Student: The target is an immunity 53 family protein from Streptomyces. Which site does the antibody face?

Tutor: Several strands and adjoining loops. Everything said here about structures and binding comes from computation, not measurement.

Student: The target sequence is: MISNLKVLQQWYTAACDGDWEHSYGIRIETTDNPGWILSVDLARTTLCGRTCETEDQSADGSWISVKSDGIEFVAACDAGSLDRAIGCFNEFAASEPE

The starting Fv is: VH: QVQLVQSGAEVKKPGASVKVSCKASGYISKYSMMHWVRQAPGQGLEWMGYIITGVDLEKYNEKFKGKATMTSDTSASTAYMELSSLRSDDTAVYYCARNGPGEEAFAYWGQGTTVTVSS VL: DIVMTQSPSTLSASVGDRVTITCKASQSISNKVAWYQQKPGKAPKLLISDASKLASGVPSRFSGSGSGTEFTLTISSLQPDDFATYFCQQYFYLTSTFGQGTKLEIK

Structure prediction before any mutation:
């Protein structure tokens, strides 16, 4: 089973075309709630224009909130859910358009 | 220690808009979750939603979708809530609030902004 | 939505009394309950988080208990400063809900 982090790395590698990576990328940062933000630039990638807005809450109180405006994918989550947030992007990136 | 200072009281006519600000000071992260809470005169507390400042990822209580719009300005350490198409039953005190260190509960509250809508 | 049902709505008591306020959640929320005190014209003040954790600077006469669906706030010996309105709050999910409030009045 391939990890969410390795899948994200594969997507990033595929997005790099010698030009995209000079202006765009991926950011993982912290919030003071506490929690994590995963941001992925979608401009000039195959995901450009793909939107979403979803939330996921688990029975243990963990949470993830996800939004894409077609230019940027953003996932916010609780401090223990970074791997799941990466999984949300991987699923978003793998889903069929429409 | 975090402090939240809100904009001053507003008196508005029905149909107008109002934008309430909440400026944070003290230790402030680039990204933080700010909640908004309403209290109508003589009534209880009502959660309106949150915004994660810096990325403007927001969640609204269904009751306030279309009425409230939350935004932020990270460079000013300020969150905003705009109420549109005001009616007299929008008269209330509006609070910003956020979690304390290592907590999910609201340890920090703004002083409240009274919005009065009258004809 | 998780509904928080708070009781009683009004409670009359005397200085020195022991009082309890109850909050019931419409589903299990583990220990994700906070209690707040609010005085007229003032913002709410956090008293208890995670059902039983006393917030910084709050007198030890305040205590919280419960888990799952039923939670209590107890004031062991009422002081004059304790006459106020009290709210419970759940924060088990991203959305939050407050109880209706309990006004604690002097008898």
């Amino acid at each position: 089973m391939i990890s969410n982090l390795k899948v994200l790395q594969q997507w990033y590698t595929a997005a790099c075309d010698g030009d995209w990576e000079h202006s765009y990328g991926i950011r993982i940062e912290t919030t003071d709630n506490p929690g994590w933000i995963l941001s992925v630039d979608l401009a000039r990638t195959t995901l450009c224009g793909r939107t979403c807005e979803t939330e996921d809450q688990s029975a243990d109180g963990s949470w993830i909130s996800v939004k894409s405006d077609g230019i940027e994918f953003v996932a916010a989550c609780d401090a223990g859910s970074l791997d799941r947030a990466i999984g949300c992007f991987n699923e978003f990136a793998a889903s069929e358009p429409e | 220690q975090v402090q939240l200072v809100q904009s001053g009281a507003e008196v508005k006519k029905p149909g107008a808009s109002v934008k309430v600000s909440c400026k944070a000071s003290g230790y402030i992260s680039k990204y933080s979750m700010m909640h908004w809470v309403r209290q109508a005169p003589g009534q209880g507390l009502e959660w309106m939603g949150y915004i994660i400042t810096g990325v403007d990822l927001e969640k609204y209580n269904e009751k306030f979708k279309g009425k409230a719009t939350m935004t932020s300005d990270t460079s000013a350490s300020t969150a905003y809530m705009e109420l549109s198409s005001l009616r007299s039953d929008d008269t209330a005190v509006y609070y910003c609030a956020r979690n304390g260190p290592g907590e999910e509960a609201f340890a920090y509250w703004g002083q409240g902004t009274t919005v009065t809508v009258s004809s | 939505d998780i509904v928080m049902t708070q009781s009683p709505s009004t409670l009359s008591a005397s200085v020195g009394d022991r009082v309890t306020i109850t909050c019931k959640a419409s589903q299990s929320i583990s220990n994700k309950v906070a209690w707040y005190q609010q005085k007229p014209g003032k913002a709410p003040k956090l008293l208890i988080s995670d059902a039983s954790k006393l917030a910084s600077g709050v007198p030890s006469r305040f205590s919280g208990s419960g888990s799952g669906t039923e939670f209590t706030l107890t004031i062991s010996s009422l002081q004059p400063d304790d006459f106020a309105t009290y709210f419970c709050q759940q924060y088990f999910y991203l959305t939050s809900t407050f109880g209706q409030g309990t006004k604690l009045e002097i008898k």

Numbering is sequential along each chain. HC and LC mark the antibody's heavy and light chains; unmarked residues are the target's.

The HC Asp56 backbone hydrogen-bonds to Lys67. Is a mutant with isoleucine in place of HC Asp56 predicted to bind more strongly?

Tutor: No, it appears comparable. Isoleucine touches Lys67, Ser68, Asp69 and Val74, but losses at HC Tyr31 and HC Met33 may offset that. The start remains the incumbent, our best so far.

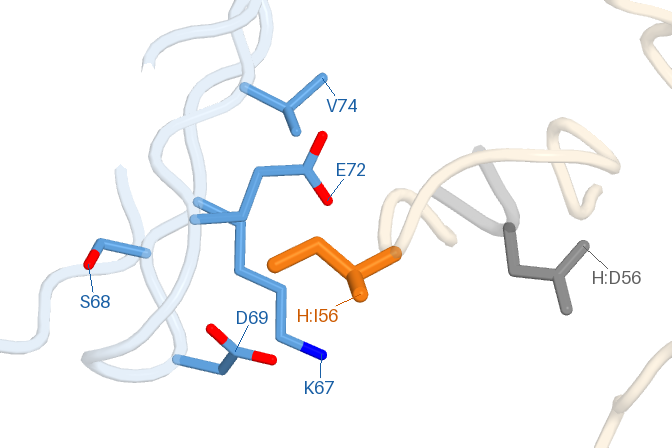
Isoleucine (orange) in place of HC Asp56 (gray), with target residues including Lys67 and Val74 in blue. These views use one predicted model apiece and draw its polar contacts as dashes; the text goes by what most predictions agree on, which may be fewer bonds.

Student: HC Ser29 contacts Asp32, while HC Tyr50 grazes Glu55 and Ser65. Is binding worse or better with arginine and isoleucine in their respective places?

Tutor: Predicted better, making this the incumbent. Arginine hydrogen-bonds to Thr30 and rests against Asp32; isoleucine makes no lasting contact. This pair alone cannot show which matters.

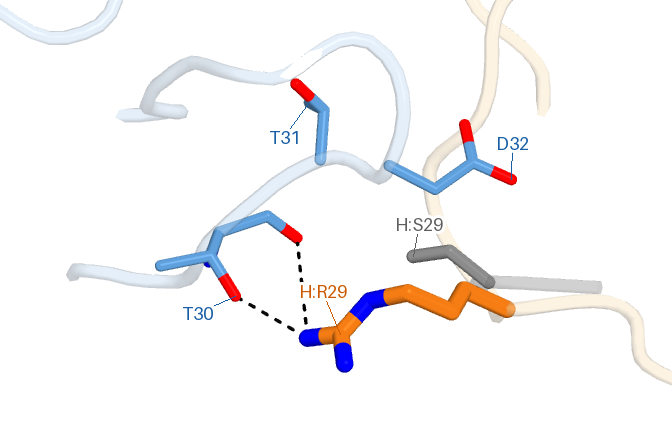
Arginine in place of HC Ser29, beside Thr30 and Asp32.

Student: HC Tyr31 touches Glu29 and Ile37; HC Leu57 touches Ser65 and Val74. Would phenylalanine and tryptophan, respectively, bind better or worse than the incumbent?

Tutor: Worse, by prediction. Phenylalanine keeps the packing and tryptophan adds Lys67 and Ala76, but HC Asp56 loses its hydrogen bond and nears the similarly charged Asp69. The bulkier ring may displace its loop.

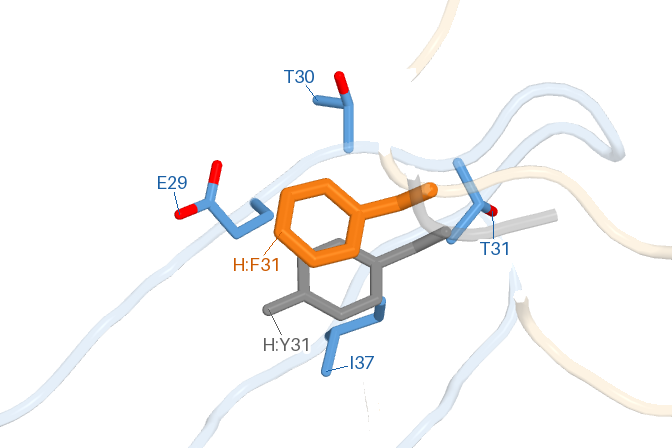
Phenylalanine in place of HC Tyr31, beside Glu29 and Ile37.

Student: HC Arg29 contacts Thr30 and Asp32. With serine back in its place, does the mutant bind more tightly?

Tutor: No, computed binding is essentially unchanged, so arginine stays. Serine only brushes Asp32, suggesting the Thr30 bonds are dispensable. The earlier gain therefore points to HC Ile50, though direct contacts don't explain it.

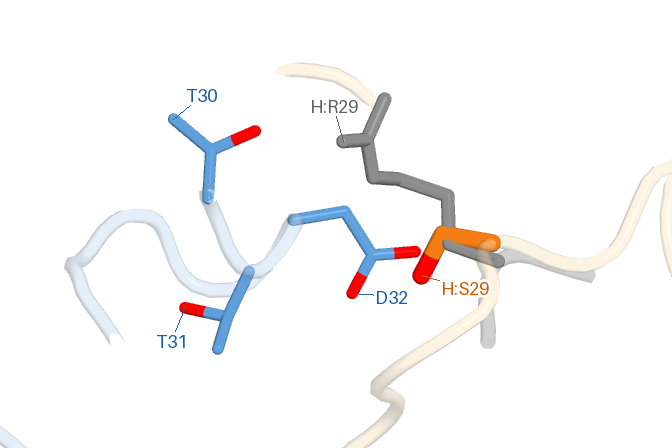
Serine in place of HC Arg29, beside Thr30 and Asp32.

Student: HC Tyr31 lies against Glu29 and Ile37, LC Phe92 against Asp60 and Gly61. Do leucine and glutamine, respectively, improve, impair or maintain binding?

Tutor: They are expected to impair it greatly. No reliable arrangement of the complex emerges, so blaming the lost aromatic rings is only a guess.

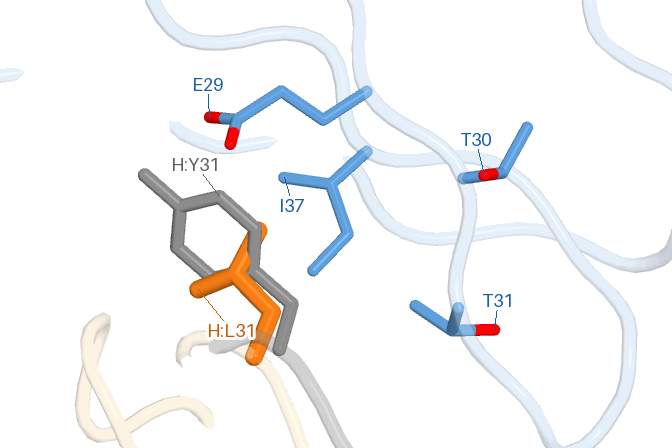
Leucine in place of HC Tyr31, with Glu29 and Ile37.

Student: Would tyrosine in place of HC Glu104, which grazes Asn33, and glycine in place of LC Leu94, which touches Trp63, be worth keeping?

Tutor: No, predicted binding declines sharply. Tyrosine meets Asn33 and hydrogen-bonds to Trp63 and the Pro34 backbone, while glycine scarcely reaches Trp63 and HC Val55 leaves Ile37. Accommodating the ring may disturb the fit.

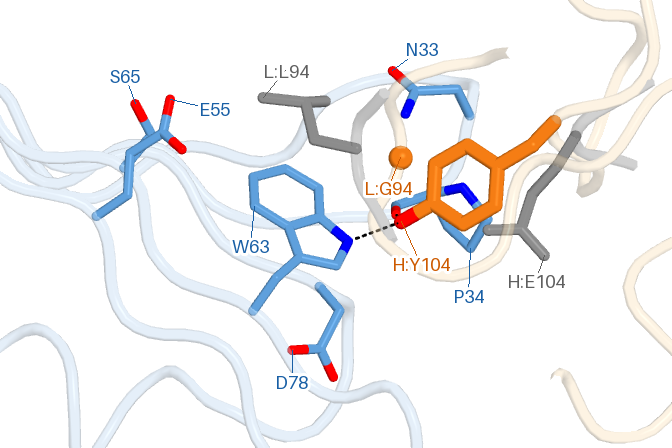
Tyrosine in place of HC Glu104 and glycine in place of LC Leu94, near Asn33 and Trp63.

Student: HC Met33 touches Asn33 and Trp63. Is phenylalanine in its place predicted to bind more strongly?

Tutor: Yes, it appears stronger and becomes the incumbent. The ring sits against Thr31 and Asn33, and HC Tyr31 regains a hydrogen bond to Glu29. A stiffer side chain may seat this loop better.

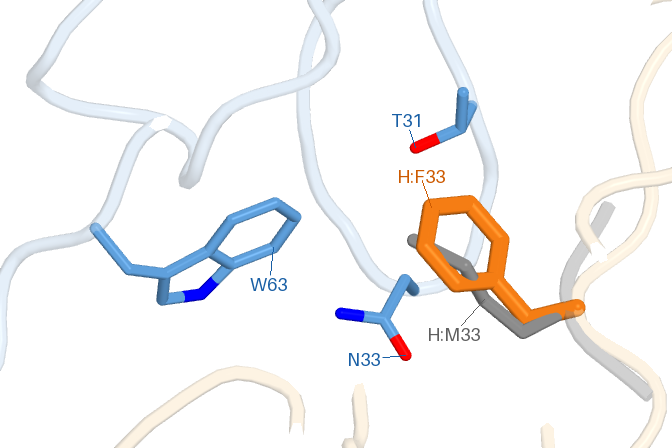
Phenylalanine in place of HC Met33, beside Thr31, Asn33 and Trp63.

Student: LC Tyr93 touches Gln57, Ser58, Gly61 and Trp63, hydrogen-bonding to the Ser58 backbone. Is binding worse or better with asparagine in its place?

Tutor: Worse, as modelled. Asparagine hydrogen-bonds to Gln57 but gives up the other partners, apparently without enough compensation.

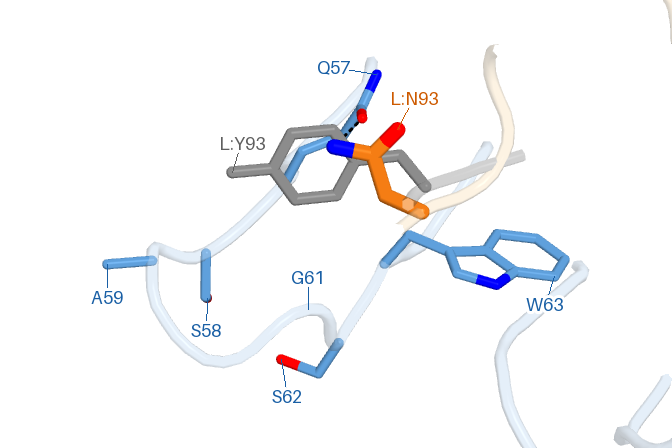
Asparagine in place of LC Tyr93, near Gln57, Ser58 and Trp63.

Student: Would glycines in place of both that tyrosine and LC Leu94, which rests on Trp63, bind better or worse than the incumbent?

Tutor: Neither; the prediction is about the same, and the incumbent stays. Trp63 packing fades, but LC Gly93 forms a backbone hydrogen bond with Gly61, which may compensate. This also casts suspicion on HC Tyr104 in the earlier pair.

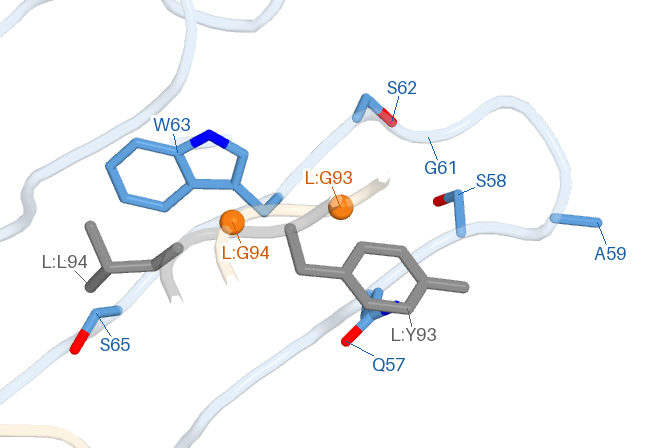
Glycines in place of LC Tyr93 and LC Leu94, near Gly61 and Trp63.

Student: Take leucine in place of LC Phe92, which meets Asp60 and Gly61, and valine in place of LC Tyr93, which spans Gln57 to Trp63. Does this bind more tightly?

Tutor: No, modelled binding is weaker. Leucine only skims the target, and valine retains just Gln57. Presumably they lose the rings' reach without gaining glycine's flexibility.

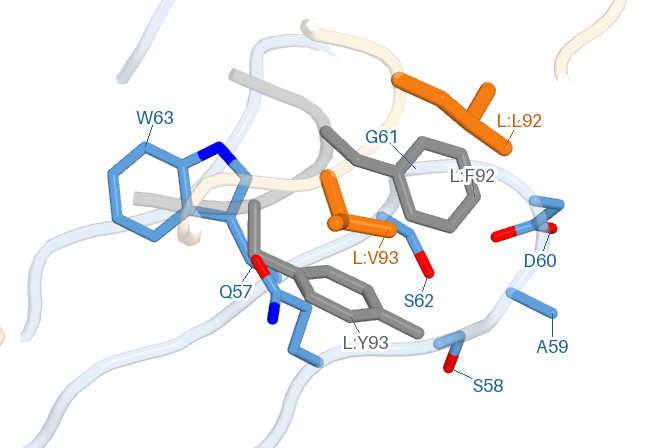
Leucine in place of LC Phe92 and valine in place of LC Tyr93, near Gln57, Asp60 and Gly61.

Student: HC Arg29 contacts Thr30 and Asp32; HC Pro101 has no consistent partner. Do serine and histidine, respectively, improve, impair or maintain binding?

Tutor: They are predicted to improve it, giving a new incumbent. Both hydrogen-bond to Asp32, as does the HC Glu103 backbone. Serine was neutral before, so histidine plausibly contributes more, though it is not tested alone.

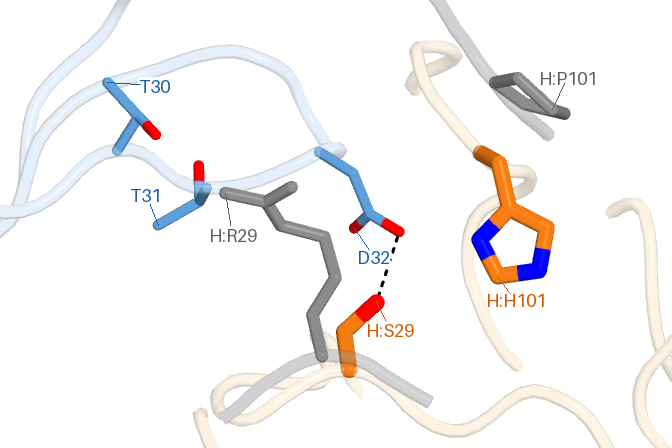
Serine in place of HC Arg29 and histidine in place of HC Pro101, near Thr30 and Asp32.

Student: HC Phe33 now touches Thr31, Asn33 and Trp63. Would proline in its place be worth keeping?

Tutor: No, computed binding falls steeply. Proline reaches only Asn33, and HC Asn99 and HC Gly102 lose hydrogen bonds to Asp32. The aromatic ring may also support their loop.

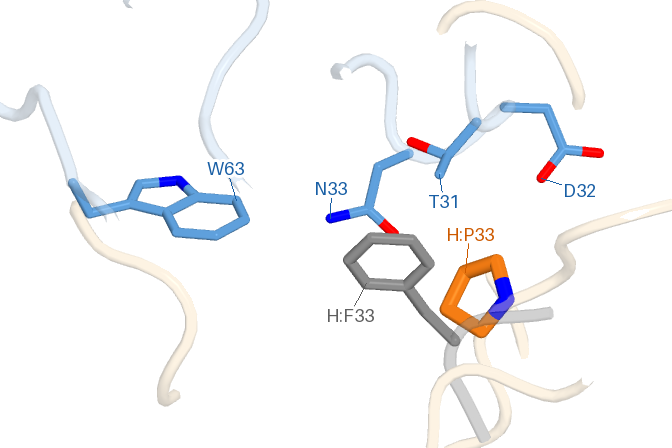
Proline in place of HC Phe33, near Thr31, Asn33 and Trp63.

Student: HC Gly102 and HC Glu104 bond backbone to backbone with Asp32 and Asn33, respectively. Is a mutant with proline in place of the glycine and aspartate in place of the glutamate predicted to bind more strongly?

Tutor: No, it appears far weaker. Both bonds vanish, aspartate merely brushes Asn33 and Pro34, and HC Asn99 loses its bonds to Asp32. Proline, rigid and lacking an amide hydrogen, may distort the loop, but either change could be responsible.

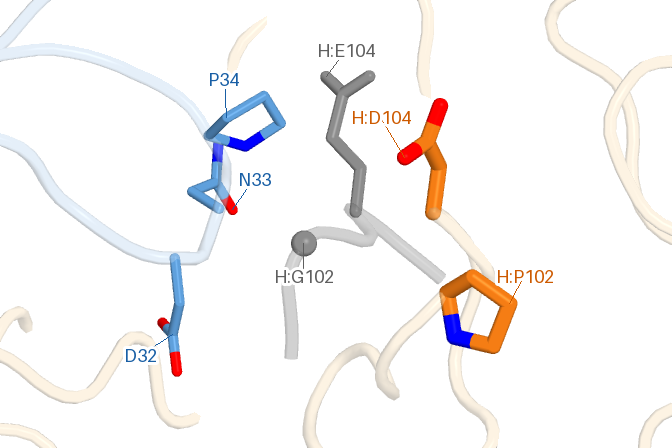
Proline in place of HC Gly102 and aspartate in place of HC Glu104, near Asp32, Asn33 and Pro34.

Student: HC Tyr31 touches Glu29, Thr31 and Ile37, hydrogen-bonding to Glu29. Is binding worse or better with just phenylalanine in its place?

Tutor: Neither; it is predicted unchanged, so tyrosine stays. The packing survives without the hydrogen bond, suggesting the hydroxyl adds little and HC Trp57 was the liability in the earlier pair.

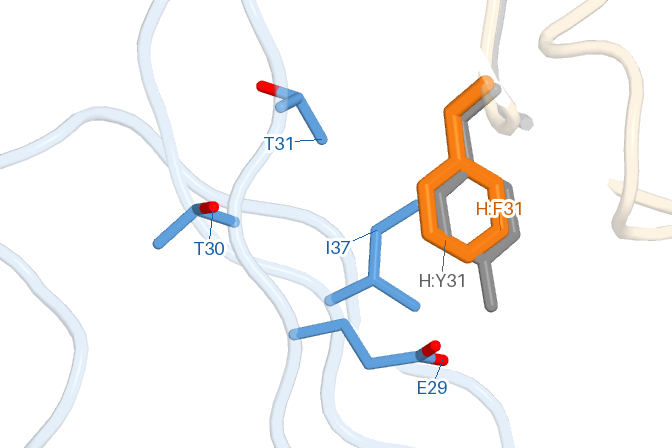
Phenylalanine in place of HC Tyr31, beside Glu29, Thr31 and Ile37.

Student: HC Asn99 hydrogen-bonds to Asp32 and touches Asn33; LC Phe92 meets Asp60 and Gly61. Would lysines in place of both bind better or worse than the incumbent?

Tutor: Far worse, by prediction, with no trustworthy model of the contacts. Positive charge near aspartates seemingly cannot replace a close fit, though the changes cannot be separated.

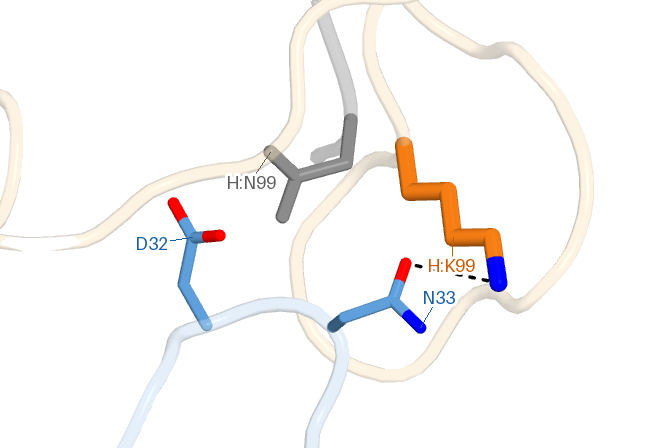
Lysine in place of HC Asn99, with Asp32 and Asn33.

Student: Which design ranks highest overall?

Tutor: The one with HC Phe33, HC Ile50 and HC His101, and HC Ser29 as at the start. It is predicted to bind far better than the starting Fv.

Its sequence is: VH: QVQLVQSGAEVKKPGASVKVSCKASGYISKYSFMHWVRQAPGQGLEWMGIIITGVDLEKYNEKFKGKATMTSDTSASTAYMELSSLRSDDTAVYYCARNGHGEEAFAYWGQGTTVTVSS VL: DIVMTQSPSTLSASVGDRVTITCKASQSISNKVAWYQQKPGKAPKLLISDASKLASGVPSRFSGSGSGTEFTLTISSLQPDDFATYFCQQYFYLTSTFGQGTKLEIK

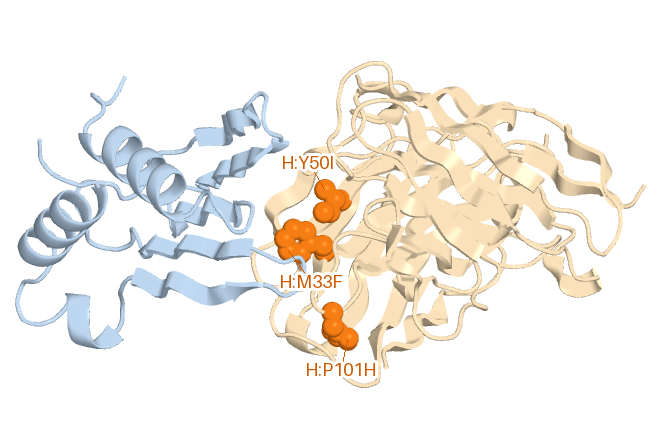
The final complex, with the target pale blue, the antibody pale orange and side chains differing from the start as orange spheres.

Student: What does this target want from a binder?

Tutor: The predictions favor a polar network around Asp32 and Asn33: a salt bridge from HC Arg98, and hydrogen bonds from HC Ser29, HC Asn99, HC His101 and the backbone of HC Gly102 through HC Glu104. Alongside, they favor aromatic rings at HC positions 31 and 33, and isoleucine over tyrosine at HC position 50. HC Lys30 and HC Lys59 pair with Glu29 and Glu55, though neither is varied.

Around Gly61 and Trp63 they favor LC Phe92 and LC Tyr93, while tolerating paired glycines at LC positions 93 and 94. They disfavor proline at HC position 33, asparagine at LC position 93 and, judging from paired changes, tryptophan at HC position 57 or disturbing HC Asn99, HC Gly102 and HC Glu104.